# Tracing substitutions through a nanobody interface with an Aha1-like protein

The target was a *Sphingobacterium* protein containing an activator of Hsp90 ATPase homologue 1/2-like C-terminal domain.

Target sequence: MKNQLEARIIVEASIEQVWEVWTKAAYIKIWNVPFPGWHCPTVVNEVKTSGVFDFRMEKKDGSEGFNYKGKYTLVVPFERIEILQDDHRRSVILFKKKGDSVEVIEQFEQEEHTELTLQKDFCQAVLNKFKACVENNLK

Starting nanobody (VHH, 114 residues): DVQLQESGGGLVQAGGSLRLSCAASGSISNMNSVGWWRQAPGKEREFVARIGGFRLKSLADSVKGRFTISIDSAENTLALQMNRLKPEDTAVYYCFARSGGEYWGQGTQVTVSS

Co-folded model of the target and the binder:
């Protein structure tokens, strides 16, 4: 991947729990929107090699929105997801078991003409929400 | 296909202002990315400004503080307000959109005289 950025988090949960929250539509709607005033009303997520995904992001008043879309170029359950977005940017998500925890690593091509720190901070904020979503749903 | 048409270009003296507009055949408010690029004679096309996901705005360093990008949802137009124009802002300005594909307008000439 050219101009690669990376974010990572450690989630104190089993690999099965982490995978479920990462892949299931109901959970994605919770964690994948880090900005107040926005929500994710619909998720299509075919988690398999050659499967497609389409997450609709909207302002809560419905006035504006966009779709985050692409396809999975590789899915190895509980280990690895590879993505090609509709704008041709690639990313890889790695799930590494670390004792009773899982390290989730997201590696992605930067979006040109967006500040690098903004992109990295955005991705880290999403991972932080993901961690909270997994760990709160275990209680 | 999204069709894009720019307007508002022209000749202006240095220090002046212009407002560019871009009309689209599809909903600008629902595109992944919309923006402006420019190309001066003998130079490569360069980024000016964009509005991306979550309405996050980015501007090239050379225009920050002088240019403002906005969407008028009611008119379905993308605008570029250009203030304190300099001769180096002289270029053809292109509207750009990304939504499943990449779409470009035909361009509008902006000329800033000394």
């Amino acid at each position: 991947m050219k101009n690669q950025l990376e974010a990572r988090i450690i989630v104190e949960a089993s690999i099965e729990q982490v995978w479920e929250v990462w892949t299931k539509a109901a959970y994605i709607k919770i964690w994948n929107v880090p900005f107040p005033g926005w929500h994710c009303p619909t998720v299509v997520n075919e988690v398999k090699t050659s499967g497609v995904f389409d997450f609709r992001m909207e302002k809560k008043d419905g006035s504006e929105g966009f779709n985050y879309k692409g396809k999975y170029t590789l899915v190895v359950p509980f280990e690895r997801i590879e993505i090609l977005q509709d704008d041709h940017r690639r990313s890889v998500i790695l799930f590494k078991k670390k004792g009773d925890s899982v390290e989730v690593i997201e590696q992605f091509e930067q979006e040109e003409h967006t500040e690098l720190t903004l992109q990295k901070d955005f991705c880290q904020a999403v991972l932080n929400k993901f961690k909270a979503c997994v760990e709160n749903n275990l209680k | 296909d999204v069709q894009l048409q720019e307007s508002g270009g022209g000749l202006v003296q240095a220090g002046g202002s212009l407002r560019l507009s871009c009309a689209a055949s599809g909903s600008i408010s629902n595109m992944n990315s919309v923006g402006w690029w420019r190309q001066a004679p003998g130079k490569e096309r360069e980024f000016v400004a964009r509005i991306g996901g979550f309405r996050l705005k980015s501007l090239a360093d050379s225009v920050k503080g002088r240019f403002t990008i906005s969407i008028d949802s009611a008119e379905n137009t993308l605008a570029l307000q250009m203030n304190r124009l300099k001769p180096e802002d002289t270029a053809v300005y292109y509207c750009f959109a990304r939504s499943g594909g990449e779409y470009w307008g035909q361009g509008t000439q902006v000329t800033v005289s000394s």

Residues are numbered sequentially along each chain, without an antibody numbering scheme. All structures were computer models, and every effect on binding was predicted from them rather than measured.

The site included a strand carrying target G65, F66 and N67, a helix carrying F122, and loops bearing the acidic E64, D87, E111 and E115. The nanobody's CDR1 lay along the strand, CDR2 reached both aromatic and acidic residues, and R98 of CDR3 rested on target D87. Framework residues W37 and F47 met target H113, while framework K64 paired with target E115. The starting design served as the current lead until a variant outranked it.

## Trial 1: S29D, G53T and G100D

Binder S29, in CDR1, shared a backbone hydrogen bond with target G65. G53, in CDR2, only grazed target F66, and G100, in CDR3, had no stable partner.

The variant ranked higher and became the current lead. In a shifted pose, D29 formed a salt bridge with target R56, lay against G65 and F66, and paired its backbone with that of N67. T53 hydrogen-bonded to target R89 and E111, whereas D100 merely brushed D86 and H88. Binder N32 moved its hydrogen bond from the backbone of target N67 to that of D87. The charge pair at 29 and the hydroxyl at 53 were the likeliest benefits, although their shares could not be separated.

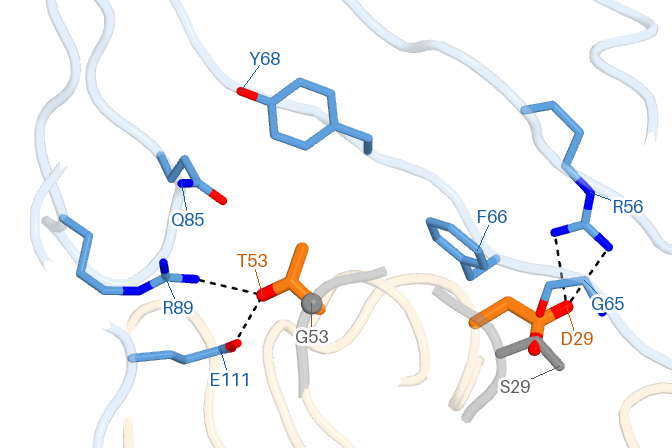
S29D and G53T near target R56, F66, R89 and E111, with the old binder laid onto the new pose, old side chains in gray, new ones in orange and target residues in blue. Here and below, any dashes link polar atoms that lie close in one sampled model; the discussion ignores those that don't recur across predictions.

## Trial 2: N30Q and S99N

Both residues were peripheral. Binder N30, in CDR1, skimmed target N67 and K69, and S99, in CDR3, skimmed D86 and D87.

The ranking was essentially unchanged, and neither substitution was kept. The longer Q30 hydrogen-bonded to target N67 and K69, while N99 remained marginal. Binder R55, however, lost its salt bridge to target E64 and its bond to the G65 backbone. Gains and losses may have canceled, or the new bonds may have been worth little in competition with water.

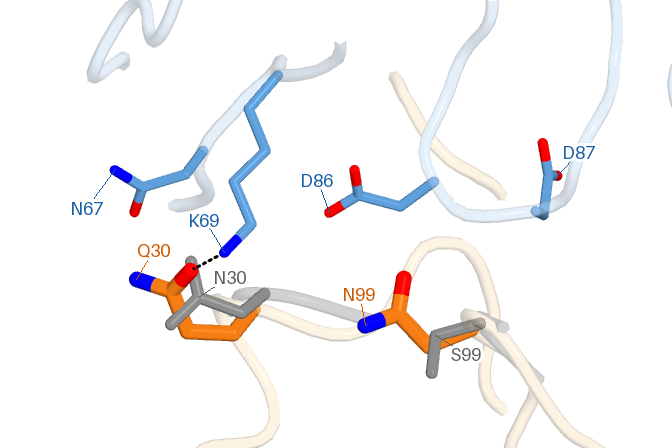
N30Q and S99N beside target N67, K69, D86 and D87.

## Trial 3: D29S, S99D and D100G

Two substitutions restored starting residues, replacing binder D29, the partner of target R56, and D100, at the fringe of D86 and H88. The third put an acid at binder 99, near target D86 and D87.

This combination ranked lower than the current lead. The pose shifted, S29 returned to its backbone bond with target G65, and binder N32 left D87 for N67. D99 found no lasting contact. Because T53 was still present, the threonine evidently could not hold the newer arrangement in this setting. Losing the R56 salt bridge was a plausible cause, though repulsion between D99 and the acidic loop may have contributed.

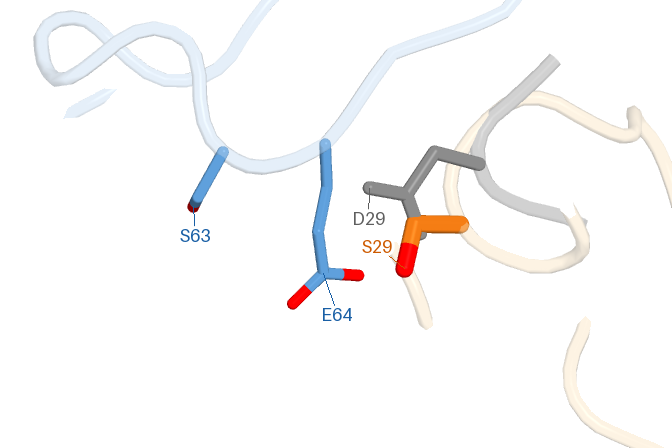
D29S near target S63 and E64, with the old binder laid onto the new pose.

## Trial 4: D29Y, R55V and S99Y

Binder D29 paired with target R56. R55, in CDR2, formed a salt bridge with target E64, lay against F66 and bonded to the G65 backbone. S99 had only glancing contact with D86 and D87.

The variant ranked far worse, and no reliable pose emerged. Removing the charged partners of both R56 and E64 while adding bulky rings probably cost too much, but no individual substitution could be blamed.

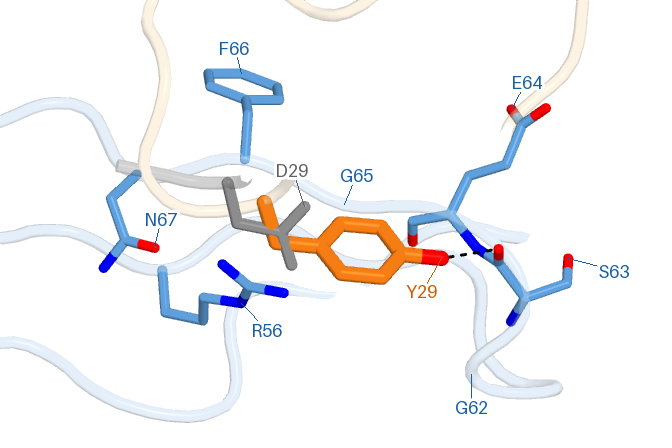
D29Y with target R56 and the stretch from G62 to N67.

## Trial 5: N32H

Binder N32, in CDR1, sat against target D87 and hydrogen-bonded to its backbone.

This single substitution ranked far lower. H32 still touched target D86 and D87, but the hydrogen bond was gone. Histidine can donate hydrogen bonds, yet its larger, rigid ring presumably could not place a donor where the asparagine amide had.

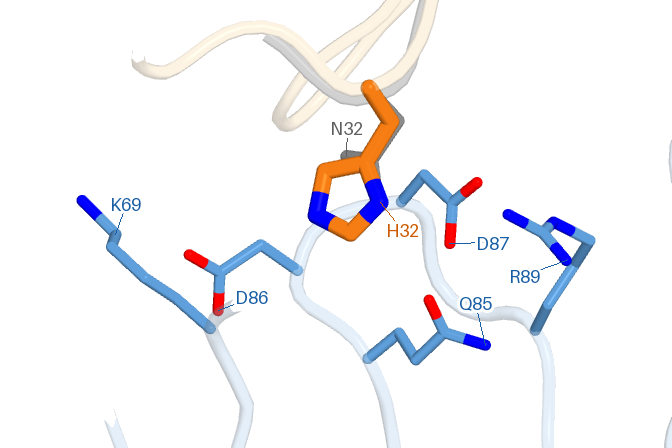
N32H among target K69, Q85, D86, D87 and R89.

## Trial 6: R50T, G52L and L56D

All three positions lay in CDR2. Binder R50 formed a salt bridge with target E111, leaned on H113, and hydrogen-bonded to T114 and the E112 backbone. G52 barely reached E111, while binder L56 nestled among target T114, L118, Q119 and F122.

The design ranked far below the current lead and could not be placed with confidence. Threonine lacked the reach and charge of arginine, aspartate offered a carboxylate to a largely nonpolar surface, and leucine at 52 may have crowded the loop. Any of these could have been responsible.

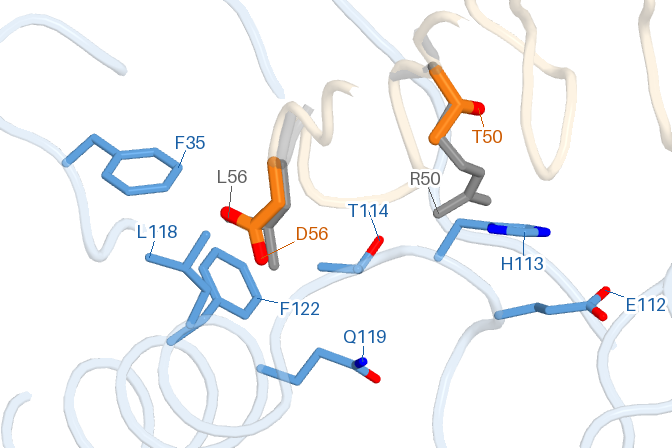
L56D and R50T near target H113, T114, L118 and F122, with the variant laid onto the earlier design's pose.

## Trial 7: K57R

Binder K57, in CDR2, made only slight contact with target L118.

With arginine there, the design ranked better and became the current lead. R57 formed a salt bridge with target E64, while binder R55 gave up its own bridge to E64 and its bond to the G65 backbone. Binder L56 also gained contact with target F35. Since the charge at 57 was unchanged, the advantage probably came from the reach and shape of the guanidinium group, together with the added nonpolar contact.

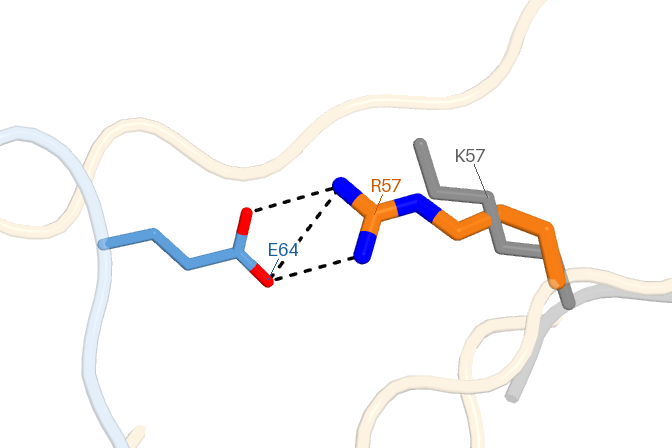
K57R beside target E64.

## Trial 8: D29Y, R55Y and D100H

Binder D29 still paired with target R56. R55 now only rested on target F66, and D100 remained at the margin of D86 and H88.

The result ranked far worse. Y29 kept the backbone bond to target N67 and touched R56, but could not form a salt bridge. Y55 met target W38, E64 and F66 and hydrogen-bonded to E64, and H100 bonded to the D86 backbone. Binder L56 lost target F35, and framework S73 lost its packing against E64. The new contacts did not compensate. Every variant that gave up D29 had ranked lower, suggesting that its charge mattered, although it was never changed alone.

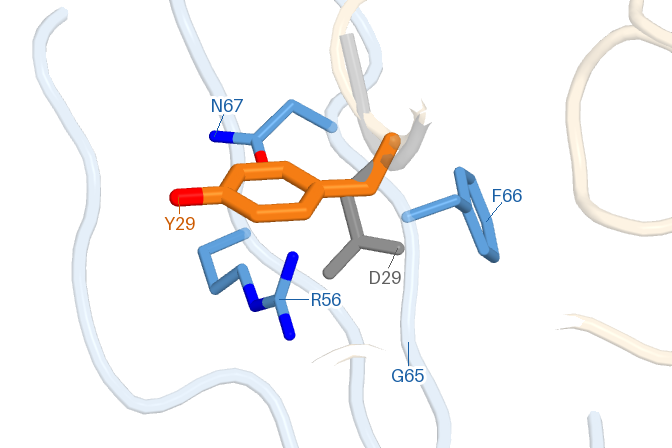
D29Y against target R56, G65, F66 and N67.

## Trial 9: S33Y, T53P and R98N

Binder S33, in CDR1, grazed target E111. T53 hydrogen-bonded to R89 and E111, using its backbone as well for the latter. R98 lay against target D87 and bonded to its backbone.

These substitutions ranked far lower. P53 touched R89 and E111 but, having neither a hydroxyl nor a backbone NH, bonded to neither. Y33 and N98 had no steady partners. Binder N32 lost its bond to target D87, and W37 and F47 came away from H113. Although binder R55 regained E64, the damage appeared to have spread well beyond the substituted residues.

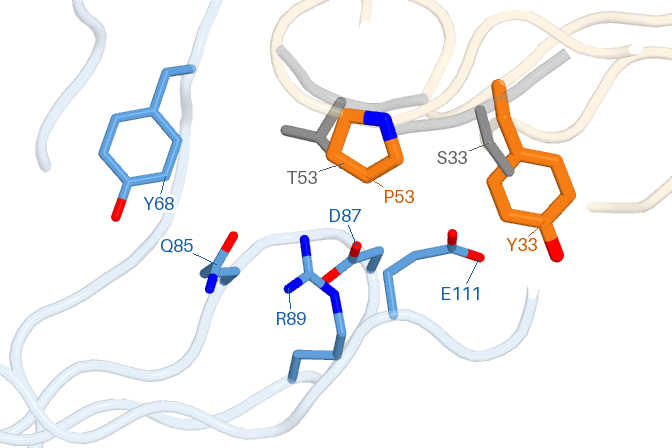
T53P and S33Y near target Y68, Q85, D87, R89 and E111.

## Trial 10: F54D and D100G

Binder F54, in CDR2, sat in an aromatic cluster of target F66, Y68 and F122. D100 had only its faint contacts with D86 and H88.

The pair ranked worse than the current lead. D54 retained contact with F122 alone, while G100 skimmed the same residues as before. The likelier cause was therefore position 54, where a small charged group was a poor replacement for a ring among rings.

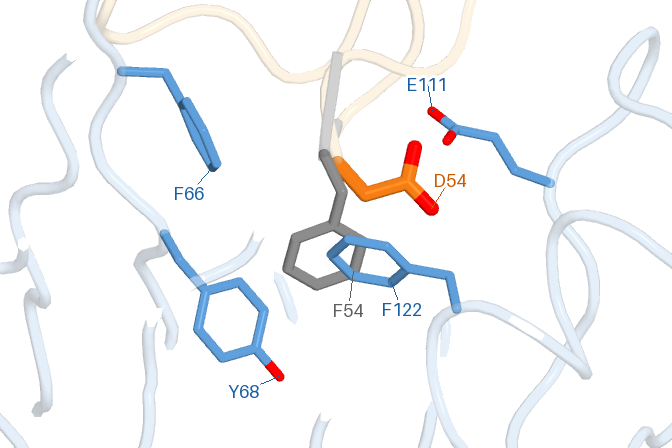
F54D among target F66, Y68, E111 and F122.

## Trial 11: N30F and T53V

Binder N30 lightly touched target N67 and K69, and T53 held its hydrogen bonds to R89 and E111.

The variant fell far lower in the ranking. F30 lay against N67 and K69. V53 kept the backbone bond to E111 but lost the side-chain bonds. Binder F54 also parted from target F66 and Y68, and R50 lost its bond to T114. Valine resembles threonine in shape, with a methyl in place of the hydroxyl, so the result suggested that the hydroxyl helped position CDR2. A contribution from F30 could not be excluded.

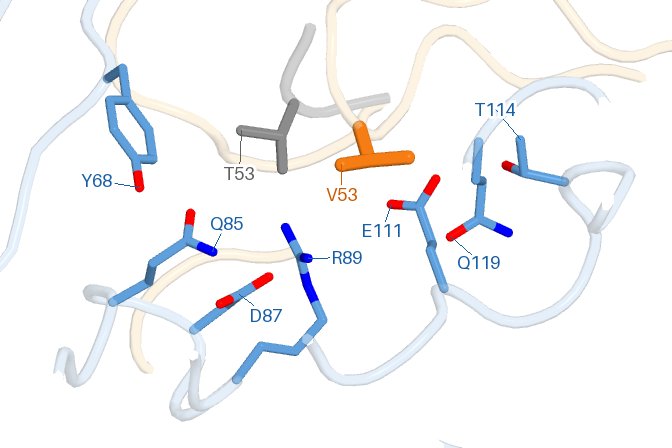
T53V surrounded by target Y68, R89, E111, T114 and Q119.

## Trial 12: S33R

Binder S33 lay at the edge of target E111, with little contact.

Arginine at this position ranked lower. R33 formed a salt bridge with target D87 and pressed against E111, but it also approached the positively charged R89, and binder R50 lost its salt bridge to E111. The new ion pair apparently did not repay the repulsion and the disruption of an existing one.

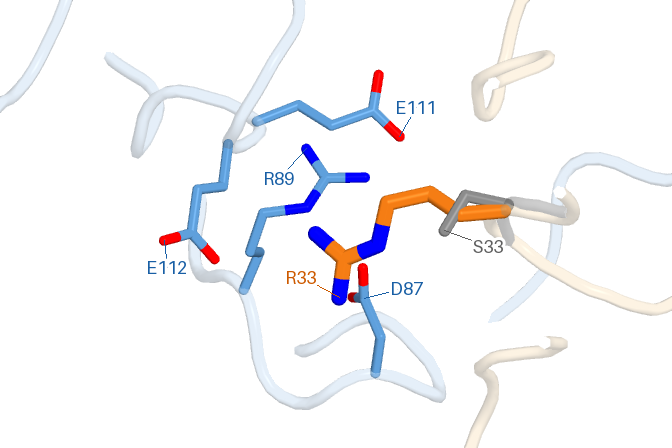
S33R near target D87, R89, E111 and E112.

## Trial 13: R50K and G52S

Binder R50 engaged the target loop from E111 to T114 through a salt bridge, hydrogen bonds and packing. G52 only brushed E111.

The variant ranked higher and took over as the current lead. K50 preserved the salt bridge with E111, the contact with H113 and the bond to the E112 backbone, but not the bond to T114. S52 lightly touched E111 and T114, and binder S58 switched its hydrogen bond from the H113 backbone to target E115. These contacts did not clearly explain the gain. Lysine may have fitted more easily, or serine may have stiffened the loop.

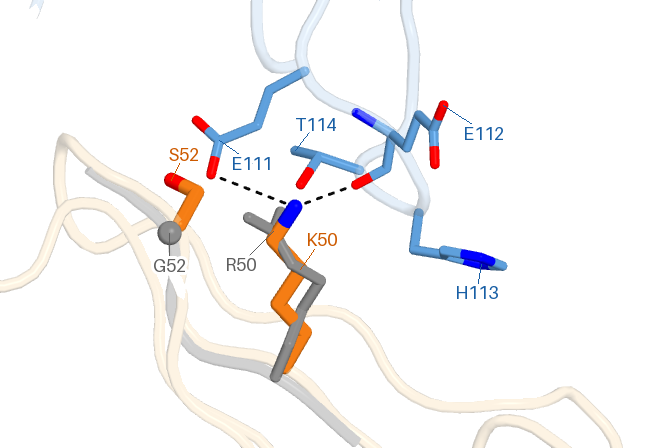
R50K and G52S beside target E111, E112, H113 and T114.

## Trial 14: R55D, R57H and S58D

Within CDR2, binder R55 rested on target F66, R57 paired with target E64, and S58 hydrogen-bonded to E115.

This set ranked far worse and yielded no dependable pose. It removed positive charge and introduced acids near target E64 and E115, so electrostatic repulsion was a reasonable, though unconfirmed, explanation.

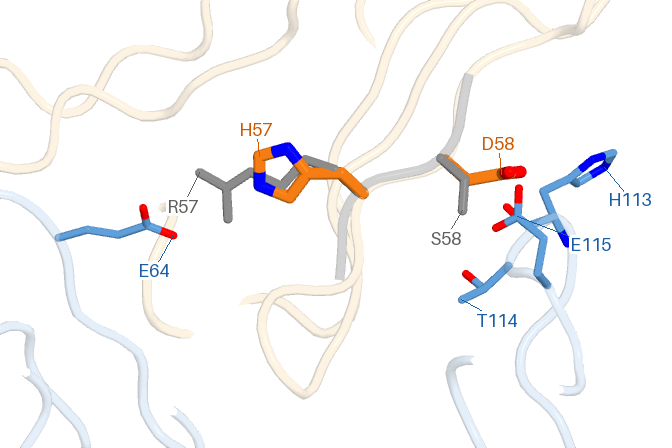
S58D and R57H near target E64, H113, T114 and E115, with the variant laid onto the earlier design's pose.

## Trial 15: T53V, F54D and L56Q

Binder T53 bonded to target R89 and E111, F54 occupied the aromatic cluster, and L56 contacted target F35, T114, L118 and F122.

The design ranked far lower, and its placement on the target was uncertain. It had lost the hydroxyl at 53 and made both neighboring hydrophobic residues polar, which probably stripped CDR2 of its main anchors.

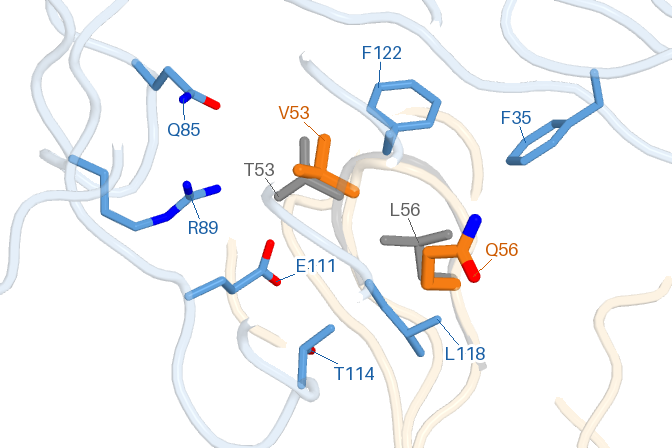
T53V and L56Q near target F35, R89, E111, L118 and F122, with the variant laid onto the earlier design's pose.

## The resulting design

The best design came from trial 13 and carried S29D, R50K, G52S, G53T, K57R and G100D. It ranked far higher than the start, and its interface was predicted with confidence.

Final sequence: DVQLQESGGGLVQAGGSLRLSCAASGSIDNMNSVGWWRQAPGKEREFVAKISTFRLRSLADSVKGRFTISIDSAENTLALQMNRLKPEDTAVYYCFARSDGEYWGQGTQVTVSS

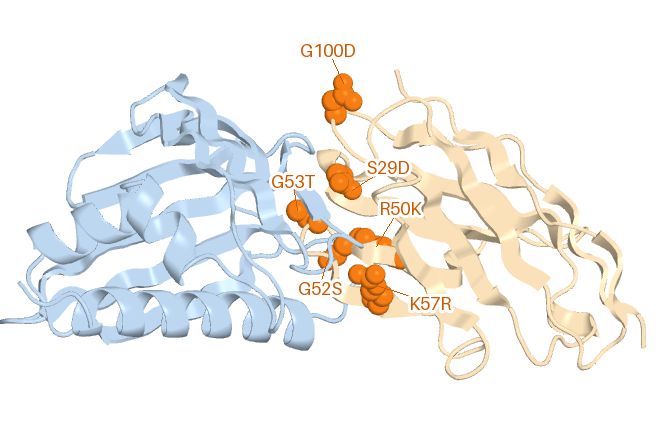
The whole final complex, with the target in pale blue, the binder in pale orange and side chains that differ from the start as orange spheres.

## What this target wants from a binder

The predictions favored a hydrophobic center with precisely placed polar groups around it. At the center, binder 54 suited an aromatic ring against target F66, Y68 and F122, and binder 56 an aliphatic chain against F35, L118 and F122. Around it, the models preferred an acid at binder 29 for target R56, a long basic residue at 50 for E111, and arginine at 57 for E64. Asparagine at binder 32 served the D87 backbone, and threonine at 53 served R89 and E111. Binder W37 and F47 on target H113, S58 and K64 on E115, R98 on D87, and I71 and S73 along S63 to G65 completed the modeled interface.

The predictions disfavored histidine at binder 32 and arginine at 33, each tested alone. Evidence from combined substitutions also argued against losing the acid at 29 or the hydroxyl at 53, making 54 or 56 polar, and placing acids near target E64 and E115. New contacts at peripheral positions 30 and 100 brought no evident predicted benefit, and added contacts generally did not make up for disturbing the established anchors.